The target was N-(5'-phosphoribosyl)anthranilate isomerase from Actinomycetes.

Target sequence: MRQAGTVSNLNDSPGSYGSLFVKICGLKTERDVDTAVAAGADAVGFVFSASPRRIDATTAARLCRRVPEHVLTVGVFRDEPLRDVRSLATAVGIRAVQLHGPEDRGYYDDLAAGGWTLIRATAFGESVPRCGELGEDMLLLDAPVPGSGVAWDWSRKPRSHLMSHTKSSAGADSDAGSGSGSGSASGSGEKWLLAGGLTPDNVREAVAATRPWGVDVSSGVERSRGVKDPALITAFVEASRKTS

Starting nanobody binder, numbered sequentially along the chain: EVQLVESGGGVVQPGRSLRLSCAASGFTLSDYDMHWVRQAPGKGLEWIGNIYVNGSKDYNPSLKSLVTISRDDSTNTLYLQMNSLRAEDTAIYYCARDRGGDYFYPYYFHYLDYWGKGTLVTVSS

In silico complex, binder last:
């Protein structure tokens, strides 16, 4: 059972520059990749399944070569054959694979054996998986963010494992995540990313309410569907990191 | 006022085809990604597919060979063409407007801000 002090002042937390993981997804041009990197994004994402944001392998390889080693390159797929994902990830040189389909543990195990960082994406619903249940390194949750018009009470949810360093009530000892992590990303607790309509204007409230390990943005930094706006990319990263 | 009105449902024999319409008013249909979703008796919502603002389309893989989405910008109308209908395709069919999601639809119904009232399709011999 946790004590109070962790929530308000802690946290362990994120909120410090460099502690919140920030991912900018759906990038299609050198300008937008360079903008995300210069703004301090921790990851950049490229979409390979059908979408207004989709790019081909030749373009993605060119974009990946511009990304410095400290920024994670993520390929995003939905329900694609494993062989195709491996082949494309290898050819492009991306370092992480983000999966939106019904892939099972064997699918994840195969990709992990190939050395890719794995991001499992799921919609937030009545049941939220724990990060790592399929062997993934990170869990991306697409959920109604605070201020979206849908009242979703992050502060009292039975999914306390997502907020292990702040409050874990159901299940009793959800500090099981233990994560005091000296994990690579420096955070503690599960490596989960909040997604789902984040924007420069709402990300601070969303982070304060949900205390994620990181955040992910796509449409909220676009001037039209699938077309990024460099000023919004910069504003998002700045708003995510805070402040003081 | 934003409205979506589906039509074209009814009783149809197995193996036949059916085209559903969705008339939009209160907004320009081509300014939004638009979706078709269905709900069979006693089941949850099942995403059928969408058409993006740019005209490209995405479909539920399990239905991809059976359905086609199109739109007519001059009449502000969305269409769903369904072929080779089976009894399991009996459902209420909805069109819905996407307020702008980040990723792939079948898992993210909370982005759909306006829905039609639905039209019932019954596939029965």
């Amino acid at each position: 059972m946790r004590q109070a002090g962790t929530v308000s002042n802690l946290n362990d937390s994120p909120g410090s520059y460099g502690s919140l993981f920030v991912k900018i997804c759906g990038l299609k041009t050198e300008r937008d990749v360079d903008t995300a990197v210069a703004a301090g994004a921790d990851a950049v994402g490229f979409v390979f399944s059908a979408s207004p944001r989709r790019i081909d392998a030749t373009t993605a390889a060119r974009l990946c070569r511009r990304v410095p080693e400290h920024v994670l390159t993520v390929g995003v797929f939905r329900d694609e054959p494993l062989r195709d994902v491996r082949s494309l990830a290898t050819a492009v040189g991306i370092r992480a694979v983000q999966l939106h389909g019904p892939e099972d543990r064997g699918y994840y195990d195969d990709l992990a054996a190939g050395g890719w960082t794995l991001i499992r994406a799921t919609a937030f619903g009545e049941s939220v998986p724990r990060c790592g249940e399929l062997g993934e390194d990170m869990l991306l949750l697409d959920a109604p963010v605070p201020g979206s018009g849908v009242a979703w009470d992050w502060s009292r949810k039975p999914r306390s494992h997502l907020m292990s360093h702040t409050k874990s009530s159901a299940g009793a000892d959800s500090d099981a995540g233990s994560g005091s992590g000296s994990g690579s990303a420096s955070g503690s607790g599960e490596k989960w990313l909040l997604a789902g309509g984040l924007t420069p204007d709402n990300v601070r409230e969303a982070v304060a309410a949900t205390r994620p390990w990181g955040v992910d943005v796509s449409s909220g930094v676009e001037r039209s569907r699938g077309v990024k706006d460099p000023a919004l990319i910069t504003a998002f990263v700045e708003a995510s990191r805070k402040t003081s | 006022e934003v409205q979506l009105v589906e039509s074209g449902g009814g009783v149809v024999q197995p193996g036949r085809s059916l085209r559903l319409s969705c008339a939009a008013s209160g907004f320009t249909l081509s300014d939004y990604d638009m979706h078709w979703v269905r709900q069979a008796p006693g089941k949850g919502l099942e995403w059928i597919g969408n058409i993006y603002v740019n005209g490209s389309k995405d479909y539920n893989p399990s239905l991809k060979s059976l359905v086609t989405i199109s739109r007519d910008d001059s009449t502000n109308t969305l269409y769903l063409q369904m072929n080779s209908l089976r009894a399991e395709d009996t459902a209420i069919y909805y069109c819905a407007r996407d307020r702008g999601g980040d990723y792939f639809y079948p898992y993210y119904f909370h982005y759909l801000d306006y829905w039609g009232k639905g039209t019932l399709v019954t596939v029965s011999s």

All structures and binding outcomes here were computed predictions, and none was measured.

The first candidate changed S to D at binder position 56, in CDR2, and the predicted interaction benefited greatly. Serine had made no steady contact. Aspartate lay against target A50, hydrogen-bonded to the S51 backbone and formed a salt bridge with R54, suggesting that a negative charge suited this loop. This candidate became the reference, the design on which later substitutions were made and judged.

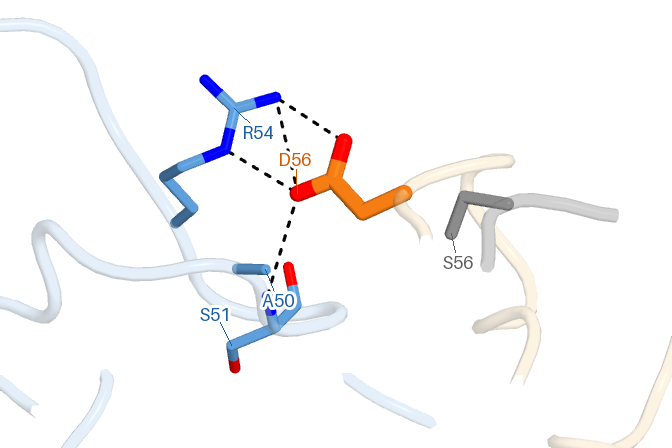
S to D at position 56, with the old side chain gray, the new one orange and target A50, S51 and R54 blue. Dashes in these pictures mark polar contacts in a single prediction; the text counts only contacts that most of the models share.

For D to S at position 102, in CDR3, computed binding was much weaker. Aspartate had hydrogen-bonded to target R53, G197 and S219, whereas serine bonded only to target D142. That network apparently outweighed the cost of sitting near the target's negatively charged D216.

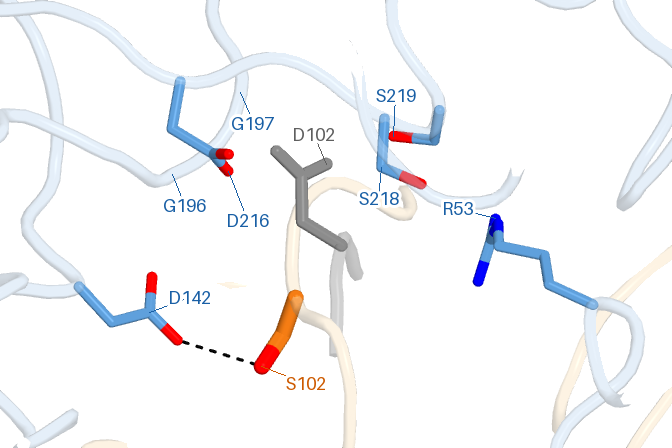
D to S at position 102, with target R53, D142, G197, D216 and S219.

Following D to S at position 56 and Y to S at position 105, predicted binding was sharply reduced. Position 56 lost its bonds to target S51 and R54, while either residue at 105, in CDR3, only grazed target R78. Undoing the first substitution probably explained much of the loss.

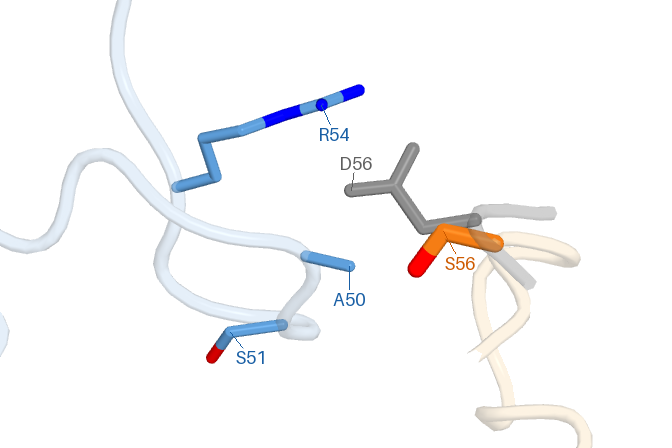
D to S at position 56, with target A50, S51 and R54.

Pairing Y to T at position 52 with Y to H at position 111 brought a steep decline in expected affinity. The binder's Y52, in CDR2, had rested on target A50, S51 and P52, while its Y111, in CDR3, had hardly met the target. The candidate could not be placed reliably, and neither substitution could be blamed alone.

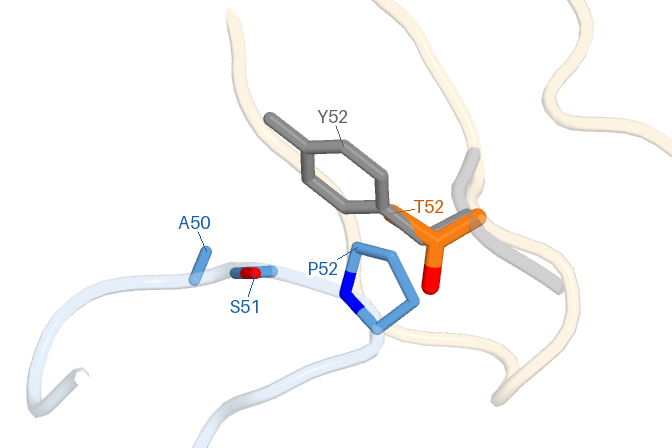
Y to T at position 52, overlaid on the reference pose, with target A50, S51 and P52.

For D to Q at position 58, the model gave essentially unaltered binding. This CDR2 residue traded a salt bridge with target R78 for simple packing, and binder R99 gained a hydrogen bond to the target's S148 backbone. The charge pair seemed dispensable, though the reference kept its aspartate.

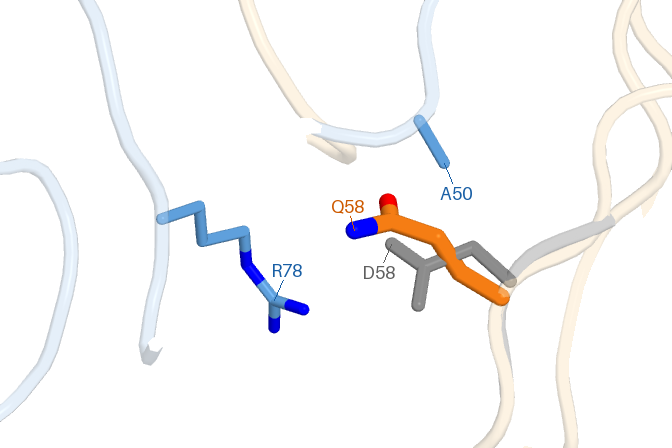
D to Q at position 58, with target A50 and R78.

With D to T at position 56 and Y to R at position 107, the predicted interaction suffered. Threonine kept none of aspartate's contacts. In CDR3, arginine replaced tyrosine's packing against target A123 and D142 with a hydrogen bond to the H100 backbone. Losing the aspartate was a plausible cause, although the two effects were not separated.

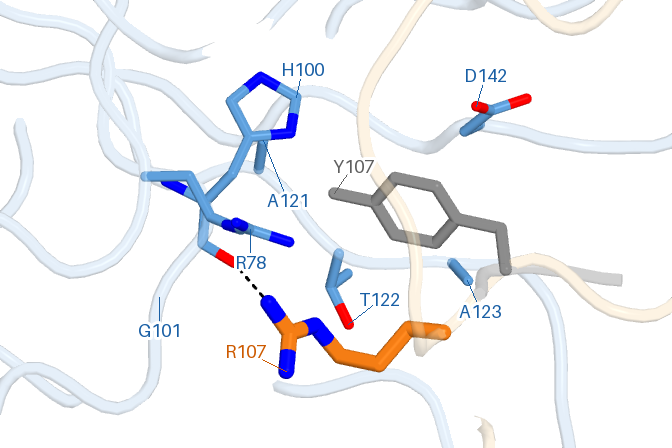
Y to R at position 107, with target H100, A123 and D142.

The computation for D to L at position 102 with Y to Q at position 107 showed far weaker binding, and no dependable pose emerged. Leucine could not supply aspartate's side-chain hydrogen bonds, which fitted the earlier serine result, but removing the ring at 107 may also have mattered.

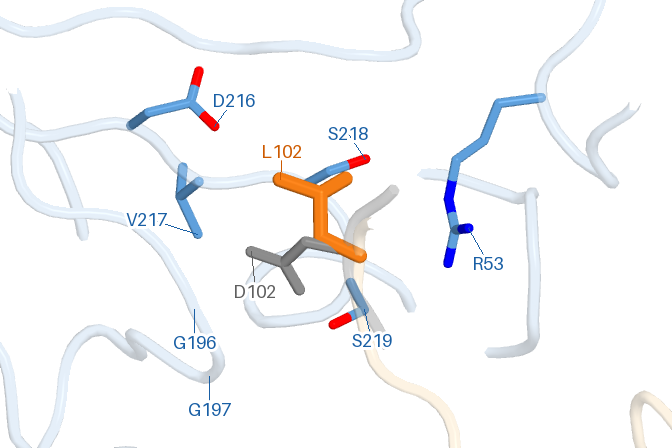
D to L at position 102, with target R53, G197, D216 and S219.

After Y to F at position 103 and Y to V at position 111, modelled binding was about the same, and the reference stood. Without the hydroxyl, CDR3 position 103 lost hydrogen bonds to target K23, Q98 and D216, but its ring still nestled against C25, H100 and L140 of the target. Valine at 111 remained peripheral. Unless the substitutions offset each other, the ring mattered more than its hydroxyl.

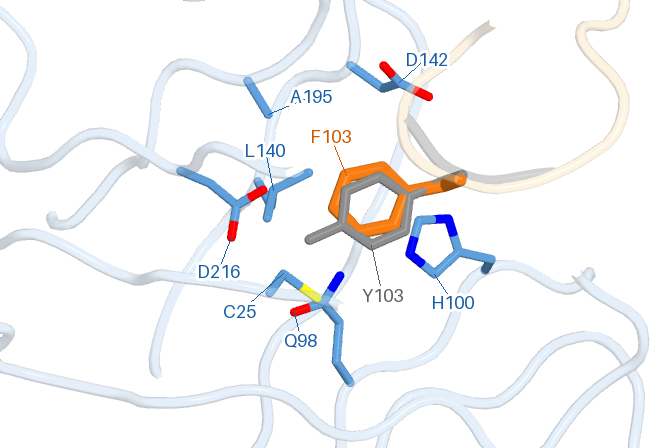
Y to F at position 103, with target C25, Q98, H100, L140 and D216.

With Y to N at position 52, predicted affinity fell far below the reference. Asparagine held no lasting contact where tyrosine had covered target A50, S51 and P52. The binder shifted, and its N54 lost a hydrogen bond to target S51, suggesting that the ring had helped seat CDR2.

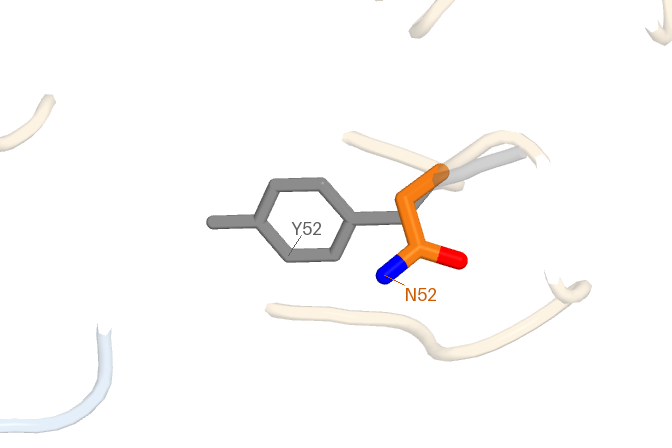
Y to N at position 52, with the old binder overlaid on the new pose and no target residue near enough to draw.

Given Y to Q at position 105 and Y to I at position 111, the model reported improved binding. Glutamine packed against target R78 and hydrogen-bonded to it, where tyrosine had merely brushed it. Isoleucine, near target V145, was as marginal as its predecessor. The new bond offered a likely explanation, but neither substitution was tested alone. Both were carried into the new reference.

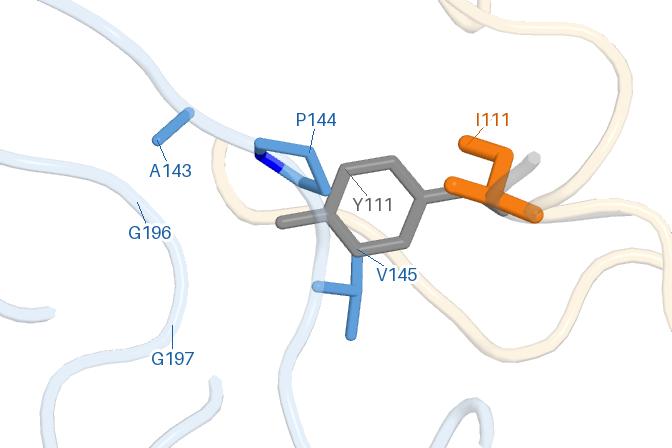
Y to I at position 111, with target A143, P144, V145, G196 and G197.

On changing Y to W at position 52, the predicted interaction worsened. Tryptophan still covered target A50, S51 and P52, but the pose moved, and binder N54 and D56 both lost their hydrogen bonds to the target's S51 backbone. A new salt bridge from binder D58 to target R54 apparently did not compensate. The site seemed to prefer a ring of tyrosine's size.

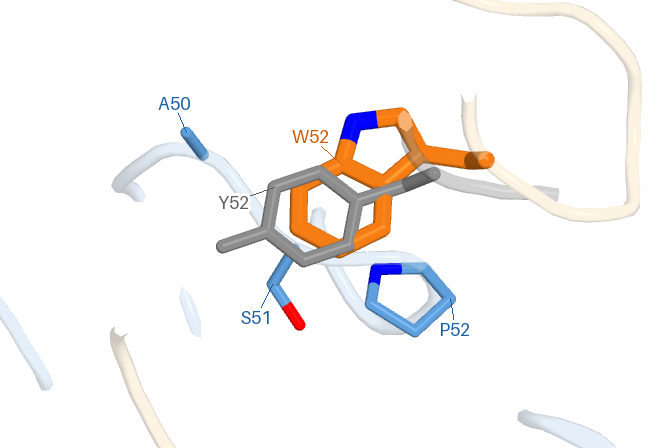
Y to W at position 52, with target A50, S51 and P52.

For N to W at position 54, computed binding was far weaker. This CDR2 asparagine had bonded to the target's S51 backbone and leaned on P52. A bulky ring may not have fitted there, though no trustworthy pose was available to show it.

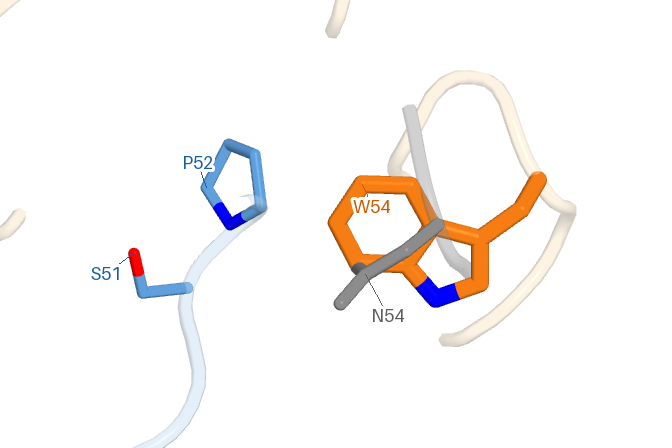
N to W at position 54, with target S51 and P52.

Following H to G at position 110, in CDR3, predicted binding was enhanced, and this candidate became the reference. Histidine had touched target V150 and glycine made no stable contact, so the local contacts did not explain the gain. Glycine may have let the loop settle differently: binder Q105 gained a hydrogen bond to target D142 and binder Y103 packed against that same residue, although Y103 and its neighbour F104 lost other packing.

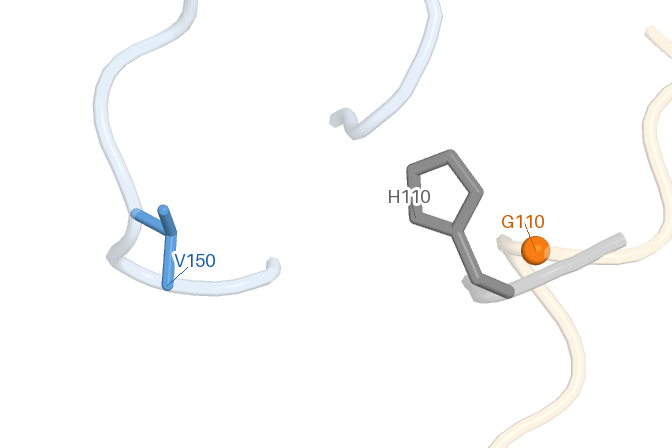
H to G at position 110, with target V150.

Combining G to L at position 101 with Y to M at position 108 gave a large drop in expected affinity, with no reliable placement. In CDR3, the glycine backbone had hydrogen-bonded to target R53 and R225, and the tyrosine had lain against target P144 and V145. Crowding at 101, lost ring packing at 108, or both could have been responsible.

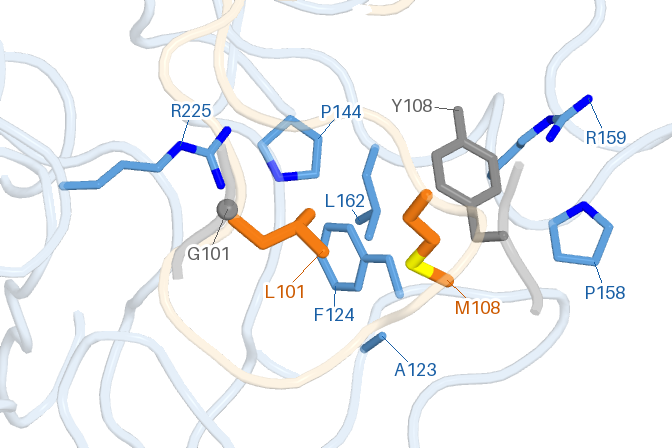
G to L at position 101 and Y to M at position 108, with target residues including P144 and R225.

For D to Y at position 33, in CDR1, the model returned severely impaired binding. Aspartate had formed a salt bridge with target R225, which a large neutral ring could not reproduce. The new pose was uncertain, so lost charge and added bulk both remained possible causes.

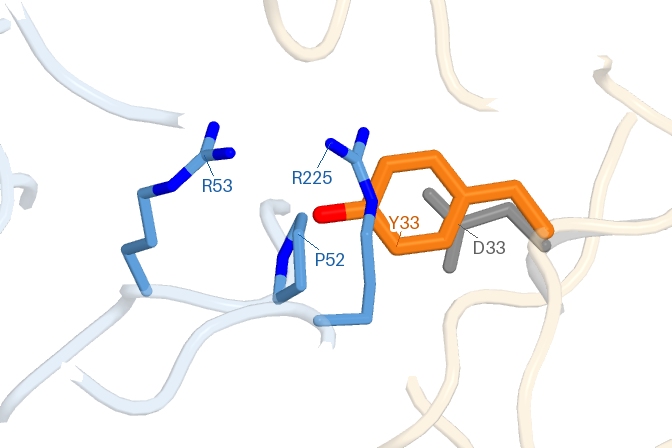
D to Y at position 33, overlaid on the reference pose, with target P52, R53 and R225.

With D to W at position 58 and Q to I at position 105, the predicted interaction suffered. Tryptophan replaced the salt bridge to target R78 with packing, and isoleucine exchanged the hydrogen bond to target D142 for packing against D142, P144 and P146. Since glutamine had been tolerated at 58, bulk there or lost polarity at 105 seemed a likelier cause than the missing charge.

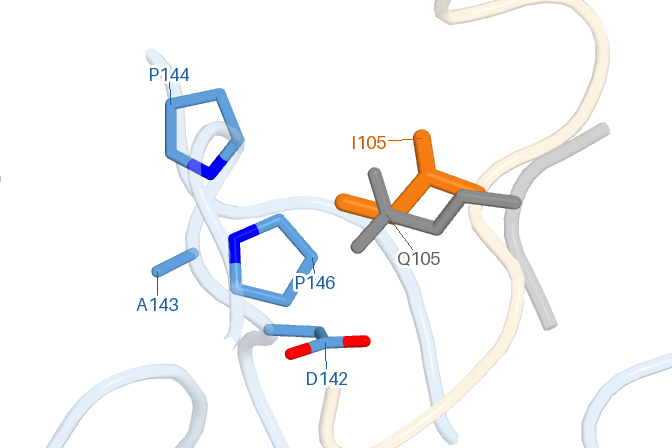
Q to I at position 105, with target D142, A143, P144 and P146.

The best design overall carried S to D at position 56, Y to Q at position 105, H to G at position 110 and Y to I at position 111. Its interface was confidently modelled, and it was predicted to bind far better than the start.

Final sequence: EVQLVESGGGVVQPGRSLRLSCAASGFTLSDYDMHWVRQAPGKGLEWIGNIYVNGDKDYNPSLKSLVTISRDDSTNTLYLQMNSLRAEDTAIYYCARDRGGDYFQPYYFGILDYWGKGTLVTVSS

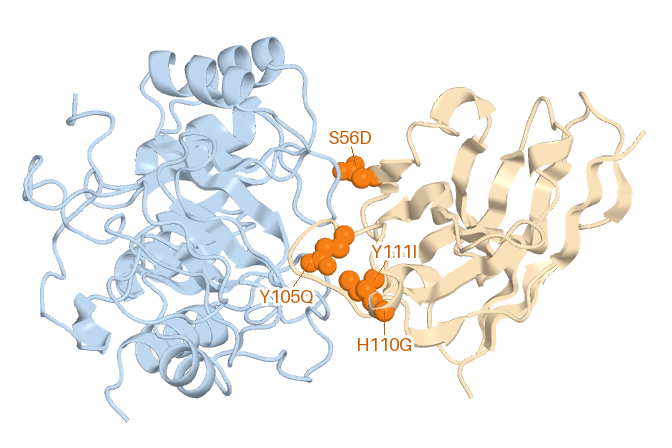
The whole final complex, with the target pale blue, the binder pale orange and side chains that differ from the start as orange spheres.

Taken together, the predictions favored a binder with aspartate at 33 and 56, facing target R225 and R54, and at 102, hydrogen-bonding to the target loop around S219. Along target A50 to P52, they preferred tyrosine at binder position 52 and a compact polar residue, asparagine, at 54. On the less certain evidence of paired substitutions, they supported keeping glycine at 101, a ring at 103 and tyrosine at 108, and placing a hydrogen-bonding glutamine at 105. Glycine was preferred to histidine at 110, while the charge at 58 and the ring at 111 appeared optional. The predictions argued against shrinking or enlarging residue 52, adding bulky rings at 33 or 54, and replacing the aspartates at 56 or 102 with neutral side chains.